A nanobody against an ImmA/IrrE family metallo-endopeptidase

The target was an ImmA/IrrE family metallo-endopeptidase from Levilactobacillus brevis, with the sequence: MNRLPNRIRVNGIEYKVKVVKRLEDNDNSLWGISLYKKNTIKIRKGLTNQKQQQTLMHELTHVMFHEMGLDEQADDEKLVNQLGNAFYQLLADNPNLIKMGGINESND

The starting nanobody, numbered sequentially along its chain, was: EVQLQASGGGLVQAGGSLRLSCAASGRTDDLQAYAWFRQAPGKEREFVTAISWSGANTSYTDSVKGRFTISRDNAKNTVYLEMNSLKPEDTAVYYCATGLRFYKDRPYREKSYLYWGQGTQVTVSS

In silico complex, binder last:
């Protein structure tokens, strides 16, 4: 499945995932943004499916740090980029990881 | 839309202090970074300081470390710059700016700040 989910729960908080034509930013490198006050992640349209998925993992890493109360880490774009890429690759390489614990419900 | 109103500038003797304010109005809920920049006559605008919305991170250009303090009042949607031990080389128009994301390792990038105030003049006499 190459489509992005439209909702993701992080630390008990539900975030909407929206694919948008344009992100409001003068910096052309912005492919995604996490809006904590609105529980919303925006991902730029026009990226390959893989780049959208990697960008979603990047934004989810921001959200995880923020919702854990770790805003110093949430603000660290280099840390978030490296860790988000590592999470993406870990899940891509290990599709059975989701089945390991009490997640066997998704197999039913 | 977000509008930024900078104020608090003026004329002060070297060694003196000033406090700048930047009041944000409009749709401020999405803003996660605030910064001060300054522009001296004949020079390009330069980064001074930035703060994340949470207050967890601040950044300062080297020439102002220990003399300037950025702070935020969430209830008033206002950012402050406390300037102490002022020097003639601090003379500039000071601009506040705000953006959607705080970049801890690159807070100086003007292109990441979407909204800019009109500026307030600071003049430090010798």
């Amino acid at each position: 499945m190459n489509r992005l989910p439209n909702r993701i729960r992080v630390n008990g908080i539900e975030y909407k995932v929206k694919v948008v034509k344009r992100l409001e930013d003068n910096d052309n490198s912005l492919w995604g943004i996490s809006l904590y006050k609105k529980n919303t992640i925006k991902i730029r349209k026009g990226l390959t499916n893989q780049k959208q998925q990697q960008t979603l993992m990047h934004e989810l890493t921001h959200v995880m740090f923020h919702e854990m109360g770790l805003d110093e880490q949430a603000d660290d774009e280099k840390l978030v980029n490296q860790l988000g890429n590592a999470f993406y690759q870990l899940l891509a390489d290990n599709p059975n990881l989701i089945k390991m614990g009490g997640i066997n419900e998704s197999n039913d | 839309e977000v509008q930024l109103q900078a104020s608090g500038g003026g004329l002060v003797q070297a060694g003196g202090s000033l406090r700048l304010s930047c009041a944000a109005s409009g749709r401020t809920d999405d803003l996660q970074a605030y910064a001060w920049f300054r522009q001296a006559p004949g020079k390009e605008r330069e980064f001074v300081t930035a703060i994340s919305w949470s207050g967890a991170n601040t950044s300062y250009t080297d020439s102002v470390k220990g003399r300037f303090t950025i702070s935020r009042d969430n209830a008033k949607n206002t950012v402050y710059l406390e300037m102490n031990s002022l020097k003639p080389e601090d003379t500039a128009v000071y601009y506040c700016a705000t953006g959607l994301r705080f970049y801890k390792d690159r807070p100086y990038r003007e292109k990441s700040y979407l909204y800019w105030g009109q500026g307030t003049q600071v003049t430090v006499s010798s």

All structures and binding outcomes here came from prediction, and none was measured.

The first variant was S54->N + F102->W + Y115->A. Binder S54, in CDR2, lay against target D71, while in CDR3 F102 rested on target D75 and Y115 grazed target E24. The predicted grip loosened. No reliable complex emerged, and the loss could not be traced to one mutation.

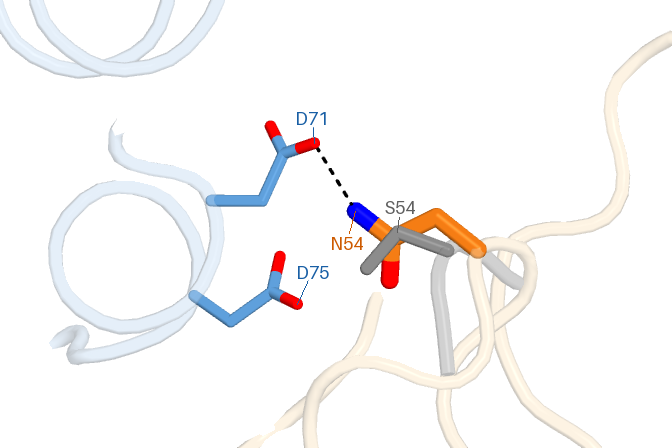
S54->N beside target D71 and D75, with the old side chain gray, the new one orange and target residues blue. Each close-up shows one of several predicted models, with close polar atoms joined by dashes; the discussion ignores those that don't recur across predictions.

D29->Y + D30->L + Q32->Y changed CDR1 of the starting design. D29 brushed target K37, D30 touched target L35 and formed a salt bridge with K38, and Q32 lay against target Y36 and hydrogen-bonded to the S34 backbone. In short, weaker binding was expected. The binder's position became uncertain, perhaps because acidic groups had been removed from a loop facing lysines.

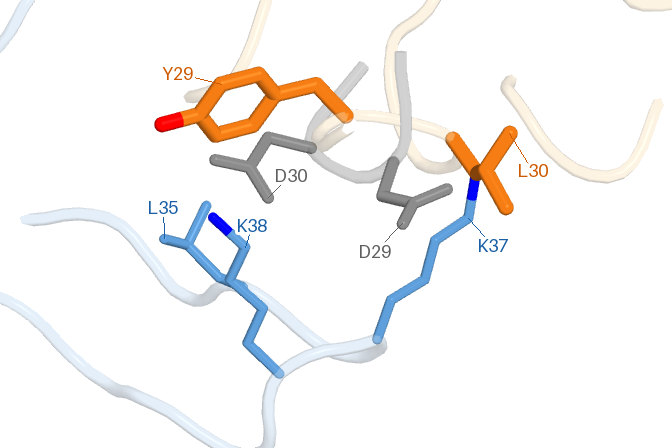
D29->Y + D30->L laid onto the earlier pose, with target L35, K37 and K38.

In L31->W + Q32->S + K104->H, CDR1 gave up Q32's contacts and L31's light touch on target K37. K104, in CDR3, had paired with target E72, leaned on D76 and shared a backbone hydrogen bond with D75. The computed verdict was an impaired binder. With no dependable structure the cause stayed open, and the starting design was kept.

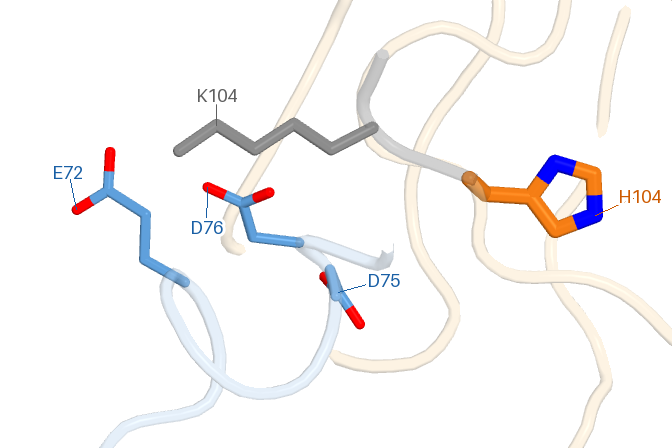
K104->H laid onto the earlier pose, with target E72, D75 and D76.

L114->Q replaced a CDR3 leucine that rested on target D25. The complex was predicted to hold more tightly than the starting one. Q114 lay against target N26 and made a hydrogen bond to it involving the backbone. A polar amide probably suited this acidic, polar loop better than a hydrocarbon did. Although binder N57 no longer packed against target D75, this became the best design so far.

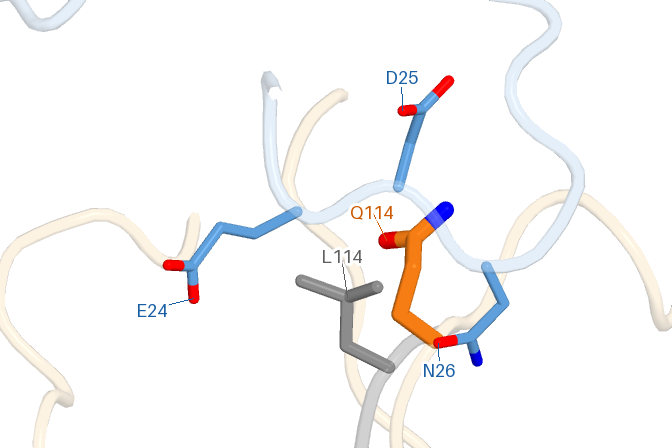
L114->Q with target E24, D25 and N26.

K104->P altered the lysine that touched target E72 and D76, formed a salt bridge with E72 and bonded backbone to backbone with D75. The modelled grip loosened greatly, and no convincing arrangement was found. Proline lacks both a charge and a backbone NH, and it restricts the chain, so it may have broken the main-chain pairing with the target.

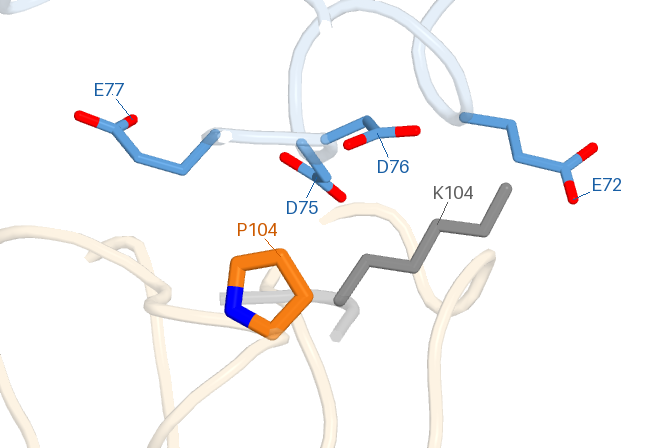
K104->P with target E72, D75, D76 and E77.

Y103->K exchanged the CDR3 ring that lay against target E77 for a flexible, positive side chain. The prediction came down to worse binding, with no settled placement. Lysine might seem a natural partner for glutamate, but the tyrosine's broad surface, or its support of the loop, apparently mattered more than an added charge.

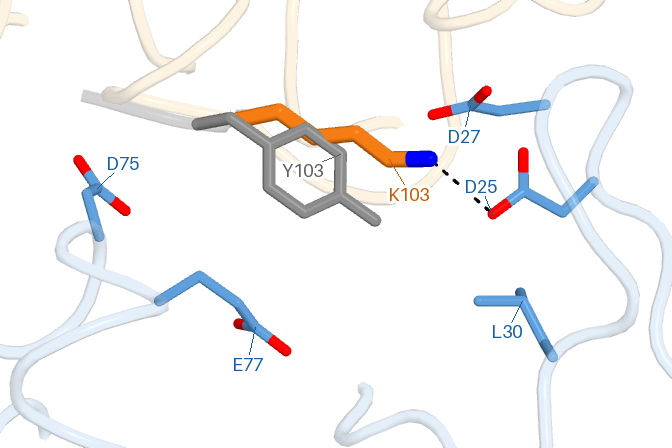
Y103->K with target D25, D27, L30, D75 and E77.

W53->R + A56->K + K104->S changed two CDR2 residues, W53 against target K37 and A56 against target D71, along with the lysine beside target E72, D75 and D76. The variant was judged a much poorer binder in the prediction, and its contacts could not be assigned. An arginine next to target K37 could have been repelled, though the other mutations may have contributed.

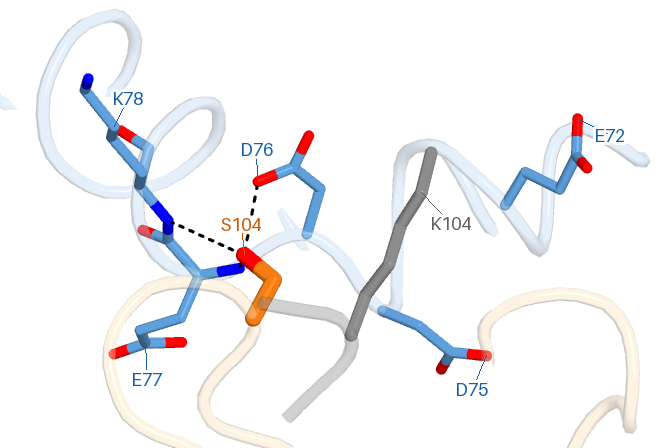
K104->S with target E72, D75, D76, E77 and K78.

R27->K + S54->N + K111->T touched all three CDRs. Binder R27 formed a salt bridge with target E24 but sat near the like-charged K42, S54 lay on target D71, and K111 barely reached target D27. The complex was predicted to bind far more tightly than the best design so far, and the mutations were carried forward with Q114.

K27 kept the bridge to E24 without the close approach to K42. N54 only grazed target H66 and D71, and T111 made no lasting contact. Binder D30 gained a salt bridge with target K42, and binder D29 and Q32 settled against target K38 and L35 respectively, while K104 lost its bridge to target E72. Better charge matching around CDR1 was a plausible cause, but no mutation was tested alone.

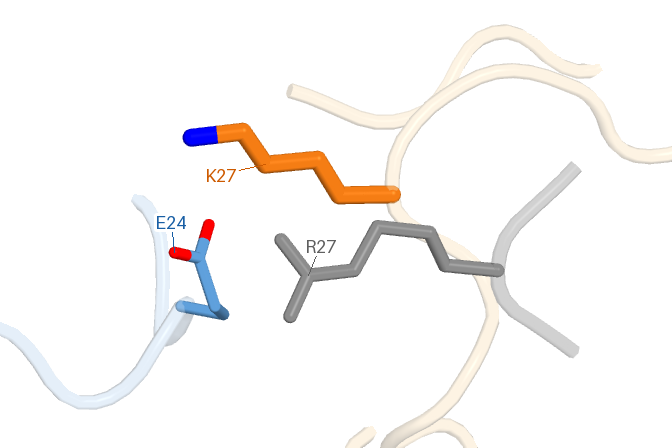
R27->K with target E24.

D105->V removed a CDR3 aspartate that sat close to the like-charged target D76, touched D76 and E77, and hydrogen-bonded to the backbone of E77 and K78. The predicted hold weakened sharply, leaving no trustworthy complex. Valine offers no side-chain hydrogen bonds, and those bonds were probably worth more than relief from the repulsion.

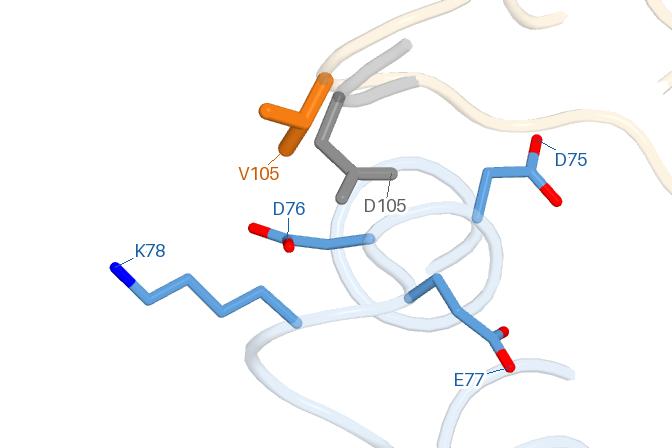
D105->V with target D75, D76, E77 and K78.

S52->Y enlarged a CDR2 residue that only skimmed target D75. The upshot was much worse expected binding, with no clear docking position. The serine's slight contact did little to explain this, but there may have been no room for a ring where binder N57 and F102 also met D75.

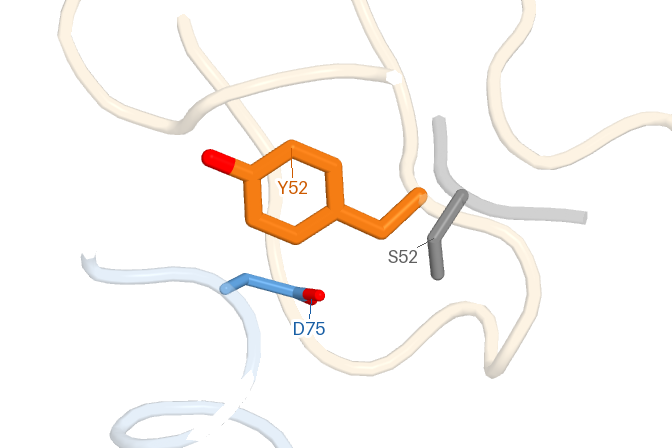
S52->Y with target D75.

Q32->L + R101->W + Y103->R came next. Q32 hydrogen-bonded to the backbone of target S34 and Y36 and touched L35, and Y103 rested on target E77. R101, in CDR3, formed salt bridges with target E59 and E77, hydrogen-bonded to H62 and the G32 backbone, and lay against I33. The computed verdict was a severely impaired binder, with no reliable structure. Tryptophan could hardly have reproduced the arginine's polar network, though that loss was not isolated.

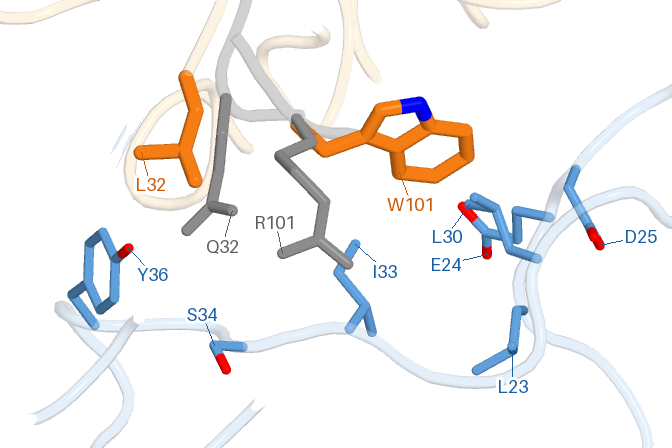
R101->W and Q32->L with target L23, E24, D25, L30, I33, S34 and Y36.

L100->Y + K104->S + S112->A lay wholly in CDR3. L100 nestled among target E24, D25, L30 and I33, K104 touched target E72 and bonded to the D75 backbone, and S112 had no persistent partner. The complex was modelled as far weaker than that of the best design so far, and its geometry was uncertain. Tyrosine may have overfilled the leucine's site, but K104->S had also appeared in an earlier losing variant.

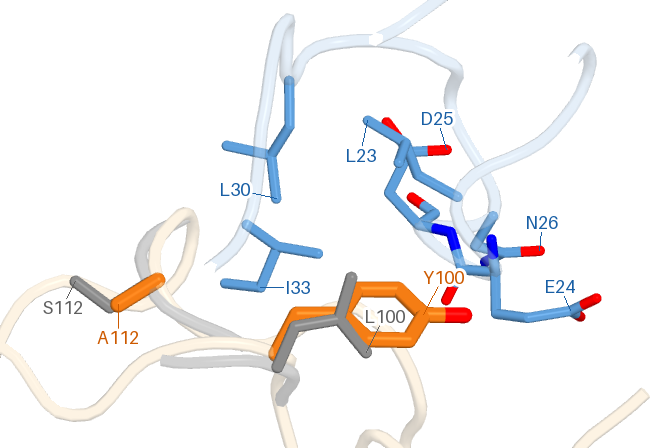
L100->Y + S112->A laid onto the earlier pose, with target L23, E24, D25, N26, L30 and I33.

In D30->G + Q32->E + R106->N, the old D30 touched target L35 and bridged K38 and K42, Q32 bonded to the target's S34 and Y36 backbone, and R106 in CDR3 leaned on target E77. The predicted grip slackened greatly, with no credible placement. Glycine removed the partner of the two lysines, and glutamate lacked glutamine's hydrogen-bond donor, so several causes were possible.

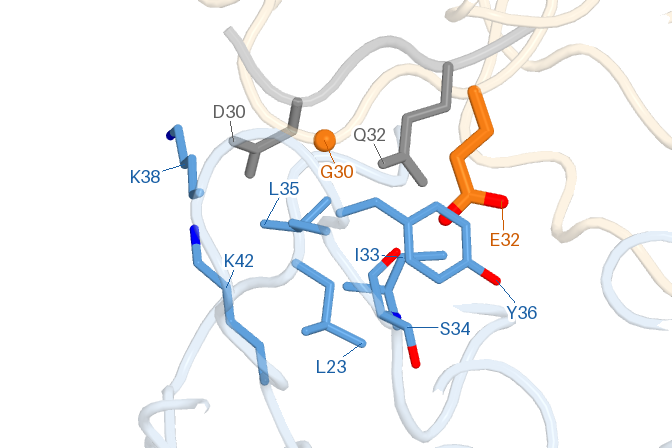
Q32->E and D30->G laid onto the earlier pose, with target L23, I33, S34, L35, Y36, K38 and K42.

K104->R kept a positive charge at the position touching target E72 and D75. In brief, binding was expected to stay about the same. Arginine preserved those contacts and the backbone bond to D75, and restored a salt bridge with E72. That bridge seemed to add little, in keeping with its earlier disappearance from an improved design. Lysine was retained.

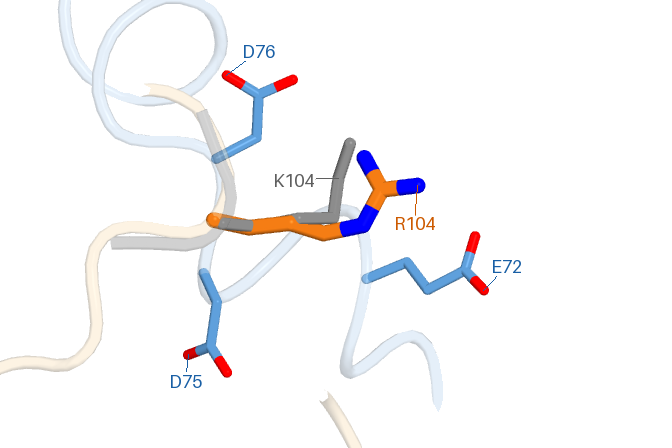
K104->R with target E72, D75 and D76.

K27->R + N54->S + F102->L reversed two earlier mutations and removed a ring. K27 paired with target E24, N54 brushed target H66 and D71, and F102 lay on target D75. The prediction marked this as a greatly impaired binder, with no well-defined complex. R27 and S54 had been compatible with a defined complex before, which cast suspicion on the leucine without establishing it as the cause.

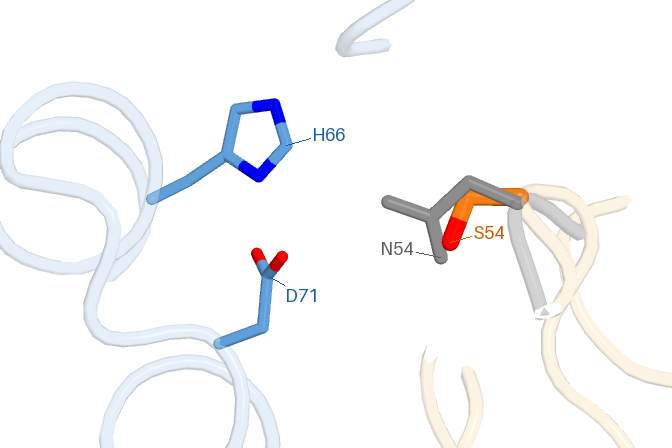
N54->S laid onto the earlier pose, with target H66 and D71.

W53->V + F102->Y + K104->M altered the tryptophan against target Y36 and K37, the phenylalanine on target D75, and the lysine beside target E72 and D75. The complex was computed to be much less tight than that of the best design so far, and no firm arrangement emerged. Valine offered far less surface than tryptophan and methionine lacked lysine's charge, but their effects could not be separated from the tyrosine's.

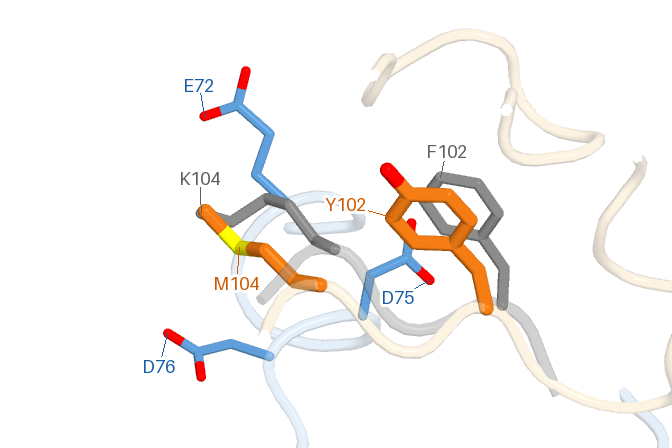
K104->M and F102->Y with target E72, D75 and D76.

N54->S + T111->K + Q114->A changed N54, which skimmed target H66 and D71, T111, which had no regular contact, and Q114, which touched target D25 and hydrogen-bonded to N26. The modelled grip was greatly loosened. S54 returned to target D71, K111 made a backbone bond with target D27, and A114 touched N26 without a hydrogen bond.

Binder S52 and Y103 gained hydrogen bonds to target D75 and D25 respectively, but Q32 lost its contacts with target L35 and the Y36 backbone, and L100 left target I33. The hold on this target strand may have mattered more than the new bonds. Since K27 was still present, it was evidently not enough by itself to sustain the earlier gain.

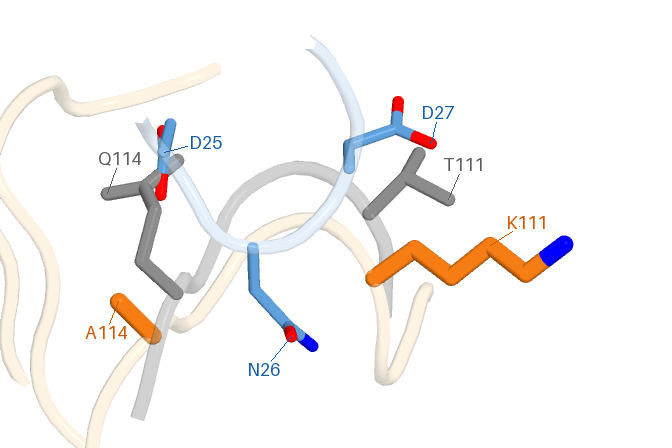
Q114->A and T111->K with target D25, N26 and D27.

D29->Q + Q32->I + W53->M changed residues that met target K38, the S34 to Y36 stretch, and Y36 and K37, respectively. The predicted result, in short, was far worse binding, without a dependable structure. Isoleucine, like the leucine tried earlier, could form no side-chain hydrogen bonds, although the lost charge and ring were also possible causes.

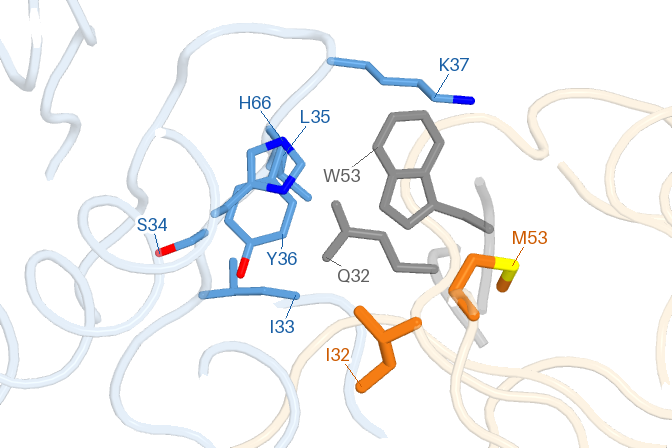
Q32->I + W53->M with target I33, S34, L35, Y36, K37 and H66.

D30->G, on its own, removed the CDR1 side chain that touched target L35 and formed salt bridges with K38 and K42. The computed verdict was a much weaker binder that could not be placed with confidence. The aspartate probably anchored the loop to those lysines, and glycine may also have made the loop more flexible.

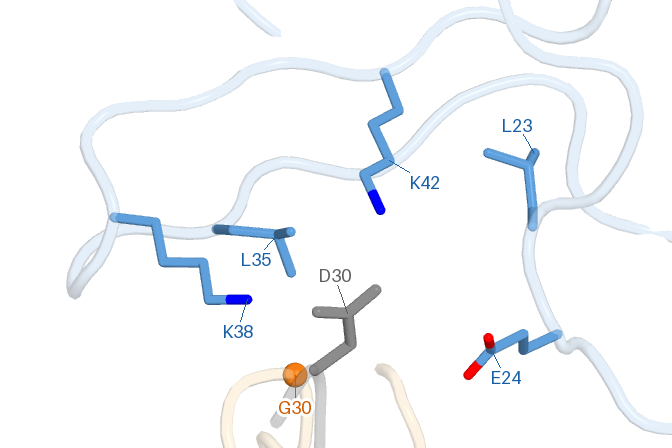
D30->G with target L23, E24, L35, K38 and K42.

The best design overall carried R27->K + S54->N + K111->T + L114->Q. It was predicted to bind far better than the starting nanobody, although its modelled interface was only moderately certain.

Its sequence was: EVQLQASGGGLVQAGGSLRLSCAASGKTDDLQAYAWFRQAPGKEREFVTAISWNGANTSYTDSVKGRFTISRDNAKNTVYLEMNSLKPEDTAVYYCATGLRFYKDRPYRETSYQYWGQGTQVTVSS

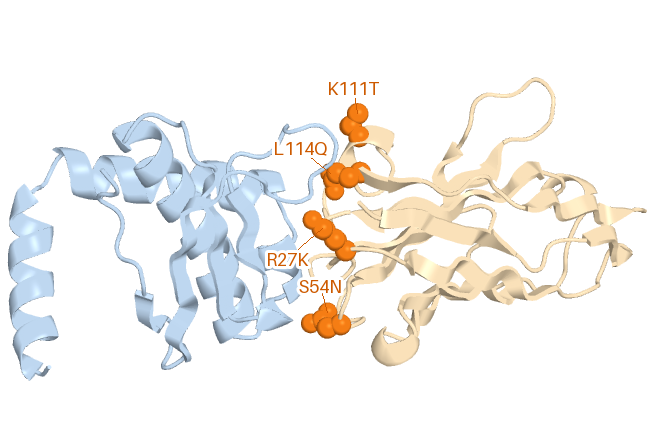
The whole final complex, with the target pale blue, the binder pale orange and side chains differing from the start as orange spheres.

The predictions favored a binder that matched the target's charges locally and hydrogen-bonded to its exposed backbone. Single mutations gave the clearest support: aspartate at binder position 30 for target K38 and K42, aspartate at 105 for the E77 and K78 backbone, tyrosine at 103 against E77, a small residue at 52, and glutamine over leucine at 114 beside N26. At 104, lysine and arginine served about equally beside target D75.

Support was less direct for binder Q32 along target S34 to Y36, W53 against Y36 and K37, L100 on L30 and I33, R101 among E59, H62 and E77, and F102 on D75, because these were changed only in combination. K27, N54 and T111 were likewise favored as a group. The predictions argued against proline at 104, bulk at 52, stripping the aspartates at 30 and 105, and trading the ring at 103 for lysine simply because an acidic residue lay nearby.